The target is a beta/gamma crystallin from Edaphobacter modestus, possibly one domain of the full protein.

Target sequence: MRRGSLLFLSVILLGAKQQPAHYPLPKSADITIGQPQWKQGDIDADSCRQYHLTPEQIRKQFRTYRLLSPGDVHDSYTVFQCWINGTVKVAGKTFTWESRPGNLMETNWPDGAKKMLGGKPSGELKD

The starting design is a 67-residue minibinder: LEEIRRRFRRRDWDGYVQEAVAATRVPDGGVLLLVADYREDGDPSAARPRYFYYSEEDRLLRKVRLR

Predicted starting complex, target first:
């Protein structure tokens, strides 16, 4: 870098792209939904047996969930010990997702980087 | 109560560990769990307290905040 400070600052500005608010799926996305899984013997197991997702629910999660930091998840969400894994296929590429009760999703859509997405926080009774 | 506490299995995610260390019955009949929360690569003695409420009627766990 001939102008290290200026070029570094310019690279930071270009690399400091605004995070998208949401990561919606294109209409052409082919969604595959796995079976519910849960940690055997966990206190969540009984409620986990009723956990079910449809393709429309998955599209809504990608449309409405926002990017979370690990601190956001830890402080504001209940991480239920059950989940459904699945995929989305877009233009011949396959991406993964893992959705949990409590409005949490982990996915590598659309860029292959692992990210946590969340809806309205759950697990707080009061302020 | 000890059975409910043990059914809060050790939880590991995103480099954190959660373990239930105590449980008590509350007036509405539910169970309040005291959960030790610490970094997997950190010192467990530096754990932060977290509180969970378990409704036996609903068979549902949720995180709660105490004042």
């Amino acid at each position: 870098m001939r102008r290290g400070s200026l070029l570094f600052l310019s690279v930071i500005l270009l690399g400091a792209k605004q995070q998208p608010a949401h990561y919606p799926l294109p209409k052409s996305a082919d969604i595959t939904i796995g079976q519910p899984q849960w940690k055997q013997g966990d206190i969540d197991a009984d409620s986990c047996r009723q956990y079910h997702l449809t393709p429309e629910q998955i599209r809504k999660q990608f449309r409405t969930y926002r990017l979370l930091s690990p601190g956001d998840v830890h402080d504001s969400y209940t991480v239920f010990q059950c989940w459904i894994n699945g995929t989305v296929k877009v233009a011949g590429k396959t991406f993964t997702w893992e959705s949990r009760p409590g409005n949490l999703m982990e996915t590598n859509w659309p860029d292959g980087a692992k990210k946590m997405l969340g809806g309205k926080p759950s697990g707080e009774l009061k302020d | 109560l000890e059975e409910i506490r043990r059914r809060f299995r050790r939880r590991d995610w995103d480099g954190y560990v959660q373990e239930a260390v105590a449980a008590t019955r509350v007036p509405d009949g539910g169970v309040l769990l005291l959960v030790a929360d610490y970094r997997e690569d950190g010192d467990p003695s530096a754990a932060r307290p977290r509180y969970f409420y378990y409704s036996e009627e609903d068979r549902l766990l949720r995180k709660v905040r105490l004042r």

The site on the target takes in an acidic stretch from Lys39 to Ser47, a helix and loop from Pro70 to Gln81, and the tail from Ser122 to Asp127. The structures, and every verdict on whether binding rises, falls or holds, come from computation rather than measurement. Each round is compared with the parent, the best design up to that point.

What does R11P do in the binder's first strand? It is computed to be unfavorable. Arg11 forms salt bridges with the target's Asp42 and Asp44 and rests against Gln81, whereas the proline variant has no reliable predicted placement. Proline lacks a backbone NH and suits strands poorly, so the trouble may go beyond the lost charge.

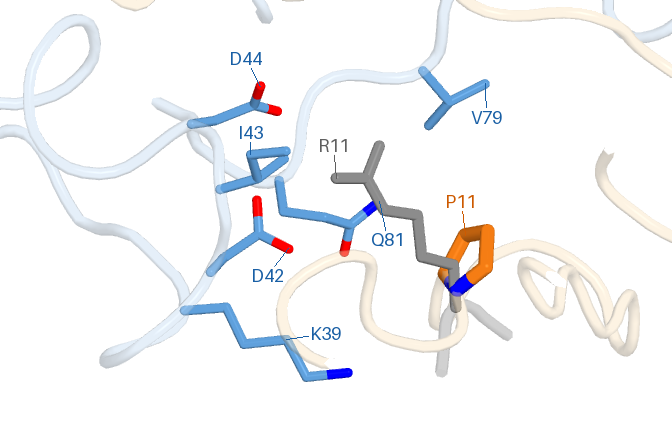
R11P near the target's Asp42, Asp44 and Gln81, with the old side chain gray, the new one orange and target residues blue. Only one of the repeated predictions is pictured each time, with dashes for its possible hydrogen bonds; a bond that most other predictions lack is treated as absent in the text.

How does L33I fare in the third strand? This replacement is computed to be unfavorable too. Leu33 only grazes the target's Ile43, yet with isoleucine the complex cannot be modelled with confidence. So faint a contact explains little, though branching nearer the backbone might disturb the binder's own packing.

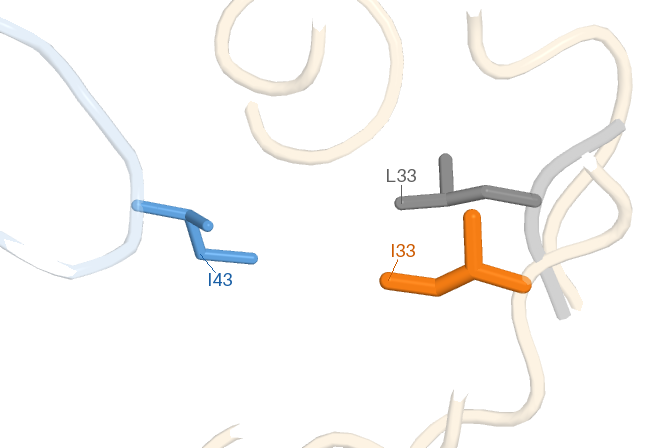
L33I beside the target's Ile43.

What follows from R9H, in the loop after the first helix? Computed binding is about the same. Like arginine, histidine lies against the target's Lys39, Gly41 and Asp42 and hydrogen-bonds to Asp42 through its backbone, although the binder's Leu60 leaves the target's Phe80. A backbone bond needs no particular side chain, which may explain the tolerance.

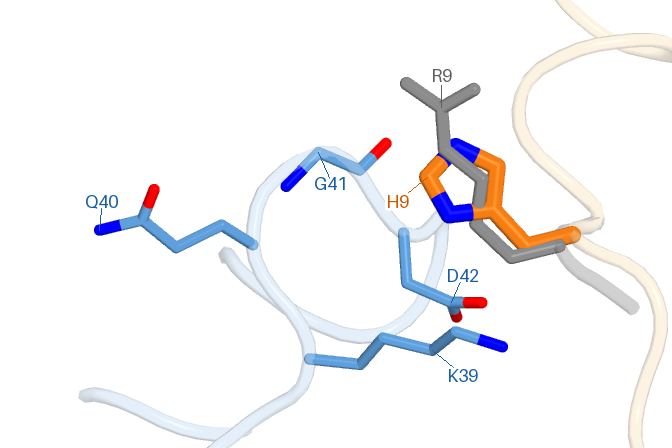
R9H with the target's Lys39, Gly41 and Asp42.

What about R62M, in a loop near the binder's end? The change is computed to be neutral. Arg62 brushes the target's Thr78, Gly123 and Leu125, while methionine settles against Gly123 and Glu124. The binder's Arg50 gains a hydrogen bond to the backbone of target His74, and its Arg7 loses one to that of Asp42. A long, uncharged side chain seems an adequate substitute.

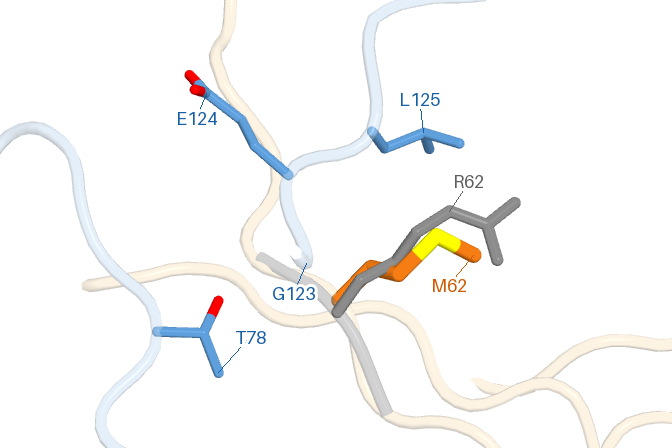
R62M among the target's Thr78, Gly123, Glu124 and Leu125.

How does W13P/R48P turn out, in the first and fourth strands? The pair is computed to be unfavorable, and the binder's position becomes uncertain. In the parent, Trp13 covers the target's Val79 and Arg48 just reaches Asp75. Losing a large hydrophobic ring could matter, as could putting prolines into strands, but the blame cannot be divided.

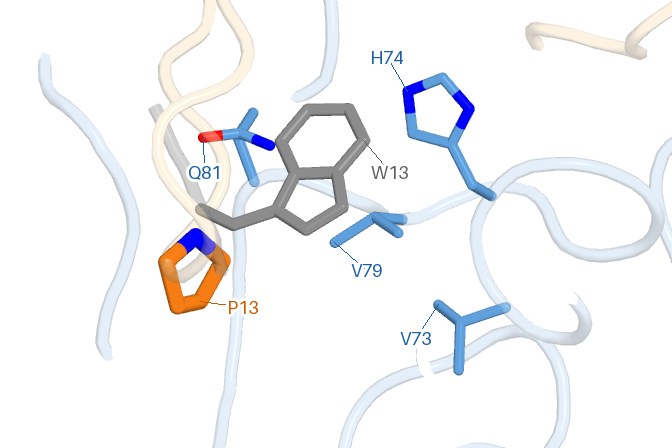
W13P, laid onto the parent's pose, with the target's Val73, His74, Val79 and Gln81.

What happens with F8V/D37K, in a loop and the third strand? Together they are computed to be strongly unfavorable, with no trustworthy model of the complex. Phe8 lightly touches the target's Asp42 and Ile43, while Asp37 sits against His74 and hydrogen-bonds to it. Lysine cannot accept a hydrogen bond as aspartate can, a plausible cost, though the smaller side chain at 8 may also contribute.

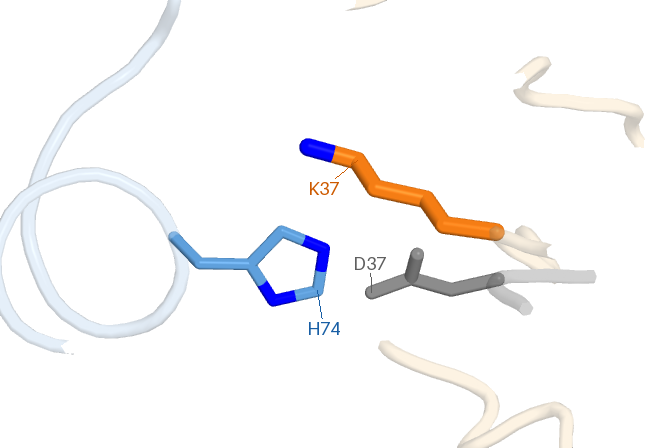
D37K, laid onto the parent's pose, beside the target's His74.

What does R11F bring to the first strand? Its computed effect is roughly neutral. Phenylalanine gives up the salt bridges and only skims the target's Lys39, Val79 and Gln81. The binder shifts, and its Arg10 pairs with target Asp42 and Asp44 instead, while its Arg9 loses its contacts. The neighboring arginine apparently compensates, which suggests that proline's problem here lies in the backbone.

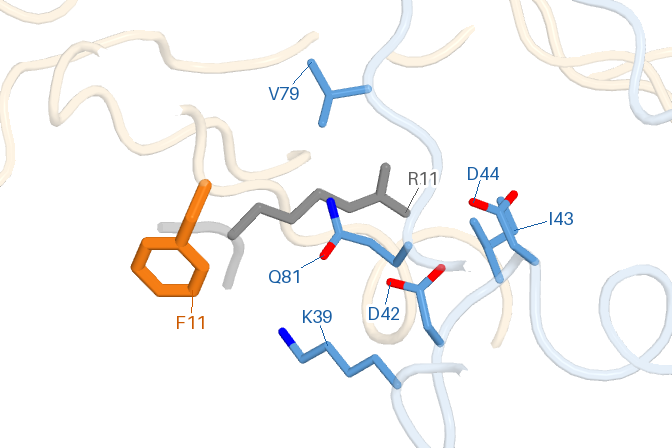
R11F with the target's Lys39, Asp42, Asp44, Val79 and Gln81.

Where does Q18F, in the second strand, leave the design? It is computed to be favorable, and the variant becomes the parent. Glutamine hardly meets the target's His74, but phenylalanine packs against it, probably because a flat ring offers histidine a broader surface. The binder's Arg7 adds contact with target Asp42 and a salt bridge to Asp46, and its Trp13 reaches Pro70, although its Arg9 lets go.

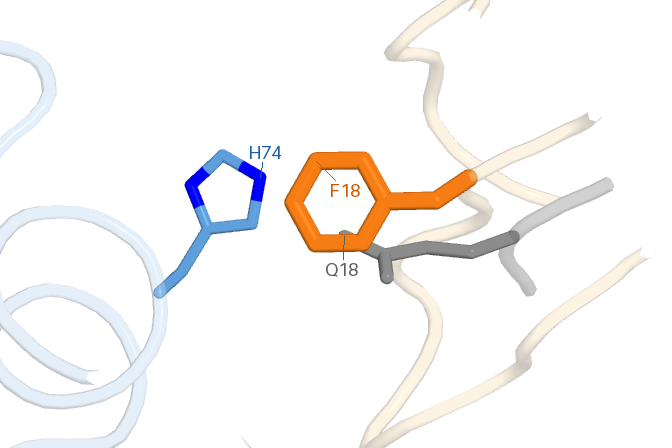
Q18F beside the target's His74.

How does Y16W, on the same strand, compare? The replacement is computed to be unfavorable. Both rings lie against the target's His74, so the larger one finds no new partner, and the binder's Asp14 loses touch with target Pro70. In this setting the extra bulk may displace nearby residues.

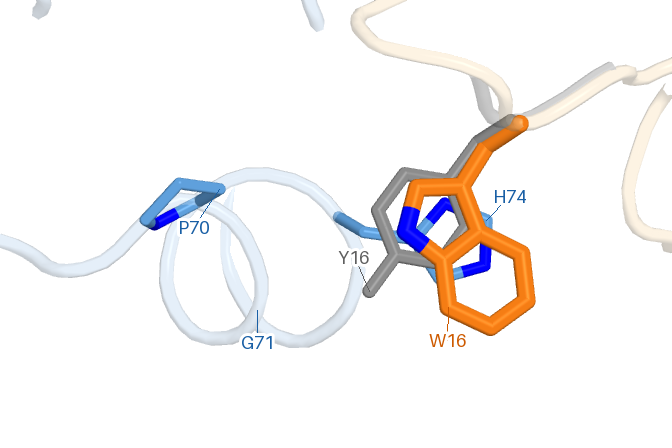
Y16W with the target's Pro70, Gly71 and His74.

What is the effect of L60Y, in the loop after the fourth strand? It is computed to be unfavorable. In the current parent, Leu60 fits against the target's Asp44 and Phe80, whereas tyrosine keeps only Phe80. A compact aliphatic side chain seems to fill this space better than a long, rigid ring.

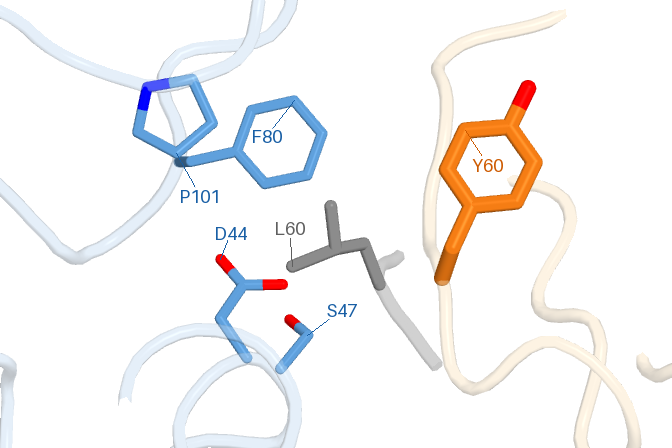
L60Y among the target's Asp44, Ser47, Phe80 and Pro101.

And R62T, in that same loop? Here too the change is computed to be unfavorable. Arg62 now leans on the target's Phe80, but threonine makes no lasting contact, and the binder's Lys63 stops packing against target Gly123. Since methionine is tolerated in the earlier parent, reach probably matters more than charge.

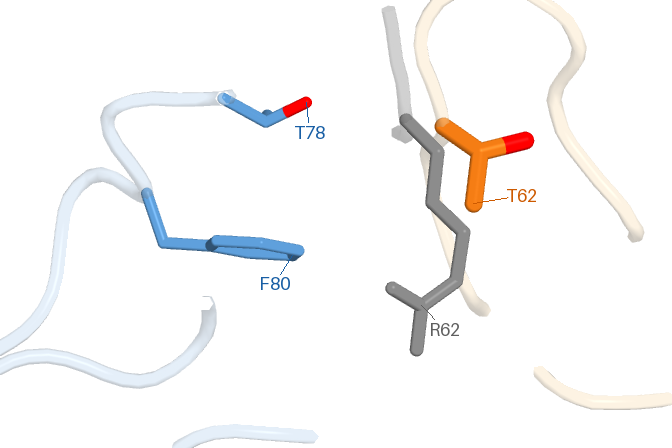
R62T near the target's Thr78 and Phe80.

What comes of Y16W/S45A, which adds a loop replacement to the tryptophan? The combination is computed to be unfavorable. Position 16 stays on the target's His74, and neither serine nor alanine at 45 holds a target contact. Gains at target Asp75 and Leu125 come with losses at Asp42, Pro70 and Gly123. As with Y16W alone, the binder's Asp14 leaves Pro70, and the alanine offers no rescue.

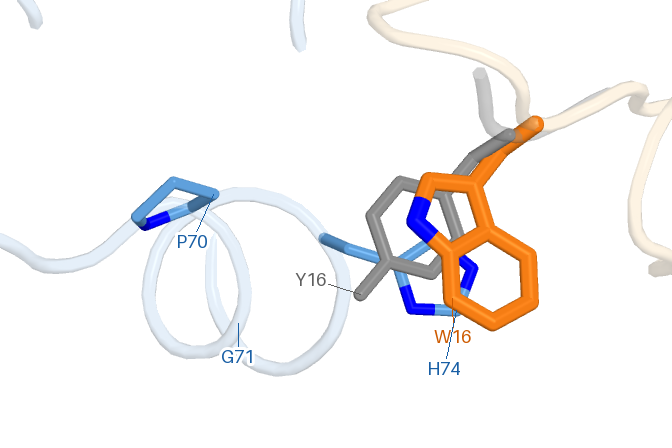
Y16W, from Y16W/S45A, with the target's Pro70, Gly71 and His74.

How does another strand and loop pairing, Y16W/D58E, perform? It is computed to be highly unfavorable. Tryptophan again meets the target's His74, but glutamate loses the faint touch of Asp58 on target Ser47, and the binder's Trp13 comes off Pro70. The drop exceeds that of Y16W alone, which points to the glutamate, at least in this combination.

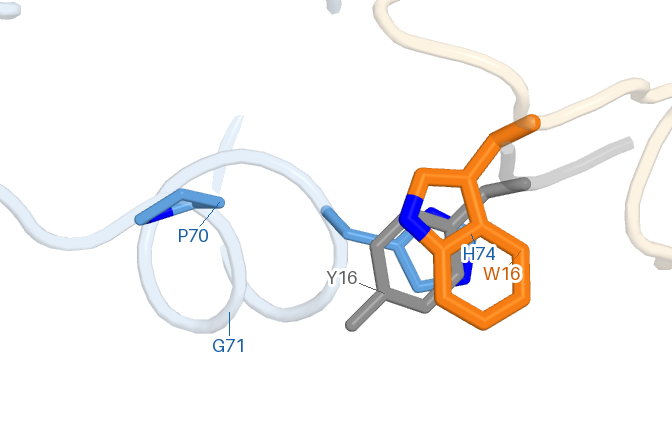
Y16W, from Y16W/D58E, near the target's Pro70, Gly71 and His74.

What does R7Y/V64H do, in the first helix and the terminal loop? This pair is computed to be unfavorable. Arg7 hydrogen-bonds to the target's backbone at Gly41, Asp42 and Ile43 and forms a salt bridge with Asp46, whereas tyrosine merely rests on Gly41 and Ile43. His64 loses valine's marginal contact with target Glu124. New contacts appear at target Gly71, Leu125 and Asp127, while the binder's Trp13 leaves Pro70. The lost arginine network is a likely cause, but neither replacement is tested alone.

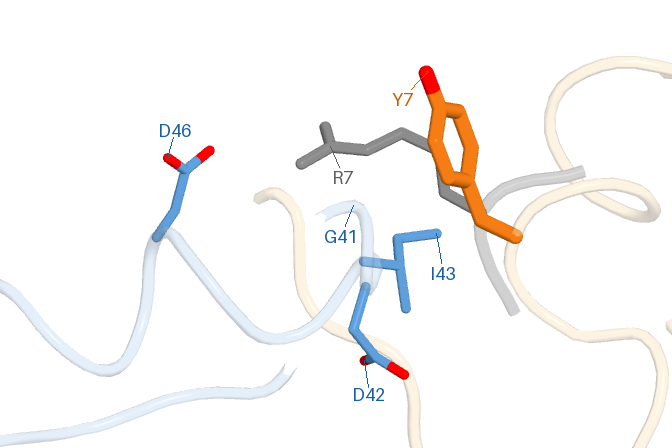
R7Y with the target's Gly41, Asp42, Ile43 and Asp46.

What is the outcome of D37T, in the third strand? It is computed to be sharply unfavorable. Asp37 hydrogen-bonds to the target's His74, and with threonine no dependable binding arrangement emerges. A short, neutral hydroxyl is presumably a poor substitute for the carboxylate. This single replacement also makes D37K a credible contributor to the earlier drop.

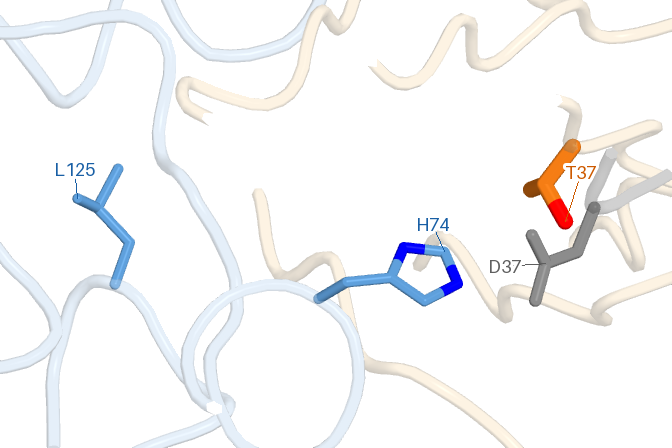
D37T with the target's His74 and Leu125.

What about Y16W/V26T, both in the second strand? The pair is computed to be strongly favorable and is carried forward as the parent. Trp16 lies against the target's His74, as tyrosine does, and position 26 has no stable target contact before or after. The binder's Asp37 adds packing against His74, while its Arg7 loses a backbone hydrogen bond to target Ile43. These changes hardly explain so large a gain. Since Y16W alone is unfavorable on the same parent, Thr26 makes the difference, perhaps by adjusting how the strand presents its rings. Whether it would help without tryptophan is untested.

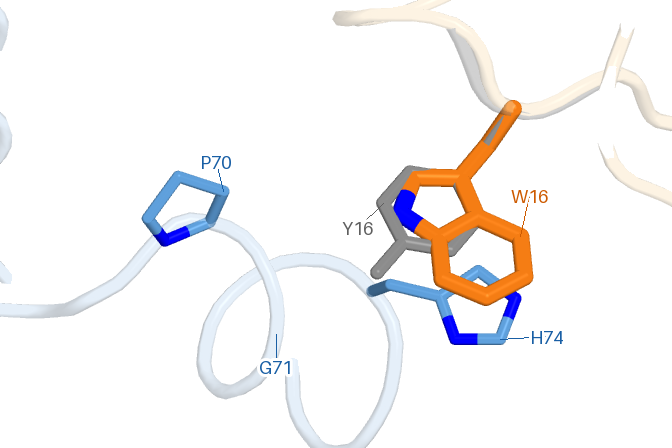
Y16W, from Y16W/V26T, with the target's Pro70, Gly71 and His74.

How does the loop replacement D58E fare by itself? It is computed to be very unfavorable. The light contact with the target's Ser47 again disappears. The binder's Asp37 also stops packing against target His74, and its Lys63 loses packing on Thr78 and a hydrogen bond to the Gly123 backbone. The charge is unchanged, so the shorter aspartate may help shape this loop.

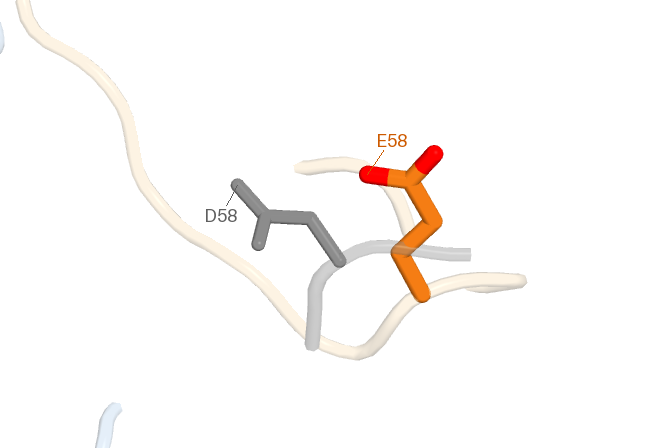
D58E, with no target residue close enough to be drawn.

What results from E2D/A46E, in the first helix and a loop? These replacements are computed to be markedly unfavorable. Neither position has a persistent target contact before or after. The binder's Arg10 takes over target Asp42, Asp44 and Gln81 from its Arg11, but a similar handover is harmless with R11F, so the contacts leave the drop unexplained. Aspartate's weaker helix preference or added negative charge near an acidic target could be involved.

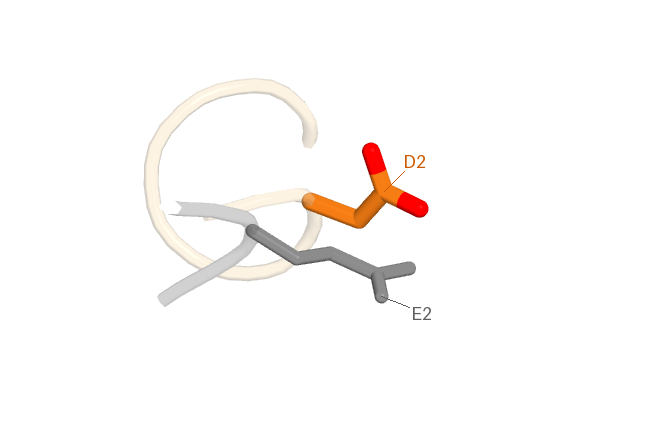
E2D, with no target residue near enough to be shown.

The best design overall carries Y16W/Q18F/V26T. It is computed to be far more favorable than the start, and its interface is predicted with confidence.

Final sequence: LEEIRRRFRRRDWDGWVFEAVAATRTPDGGVLLLVADYREDGDPSAARPRYFYYSEEDRLLRKVRLR

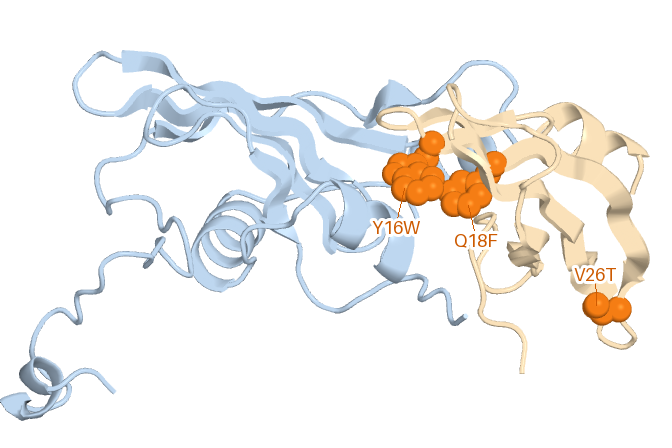
The final complex, with the target pale blue, the binder pale orange and the side chains that differ from the start as orange spheres.

The predictions favor a binder that surrounds the target's His74 with aromatic rings at 16 and 18 and a hydrogen-bonding aspartate at 37. Tryptophan at 16 is favored only alongside Thr26. Nearby, the binder's Trp13 covers a hydrophobic patch of target Pro70, Val73, Val79 and Met116.

Against the target's acidic Asp42, Asp44 and Asp46, the models place arginines at binder positions 7, 11 and 59, with Arg10 able to stand in for Arg11. The binder's Ile4, Tyr54 and Leu61 shelter target Ile43, and the target's Phe80 is best met by leucine at 60 and a long side chain at 62. The binder's Lys63 hydrogen-bonds to the target backbone at His74, Tyr77 and Gly123, while its Arg50 and Arg65 pair with Asp127 and Glu124 in the target's tail.

The predictions argue against prolines in the binder's strands, losing Asp37, a tyrosine at 60 and a short side chain at 62. They also disfavor the seemingly mild L33I and D58E, so a position that scarcely meets the target is not necessarily free to vary.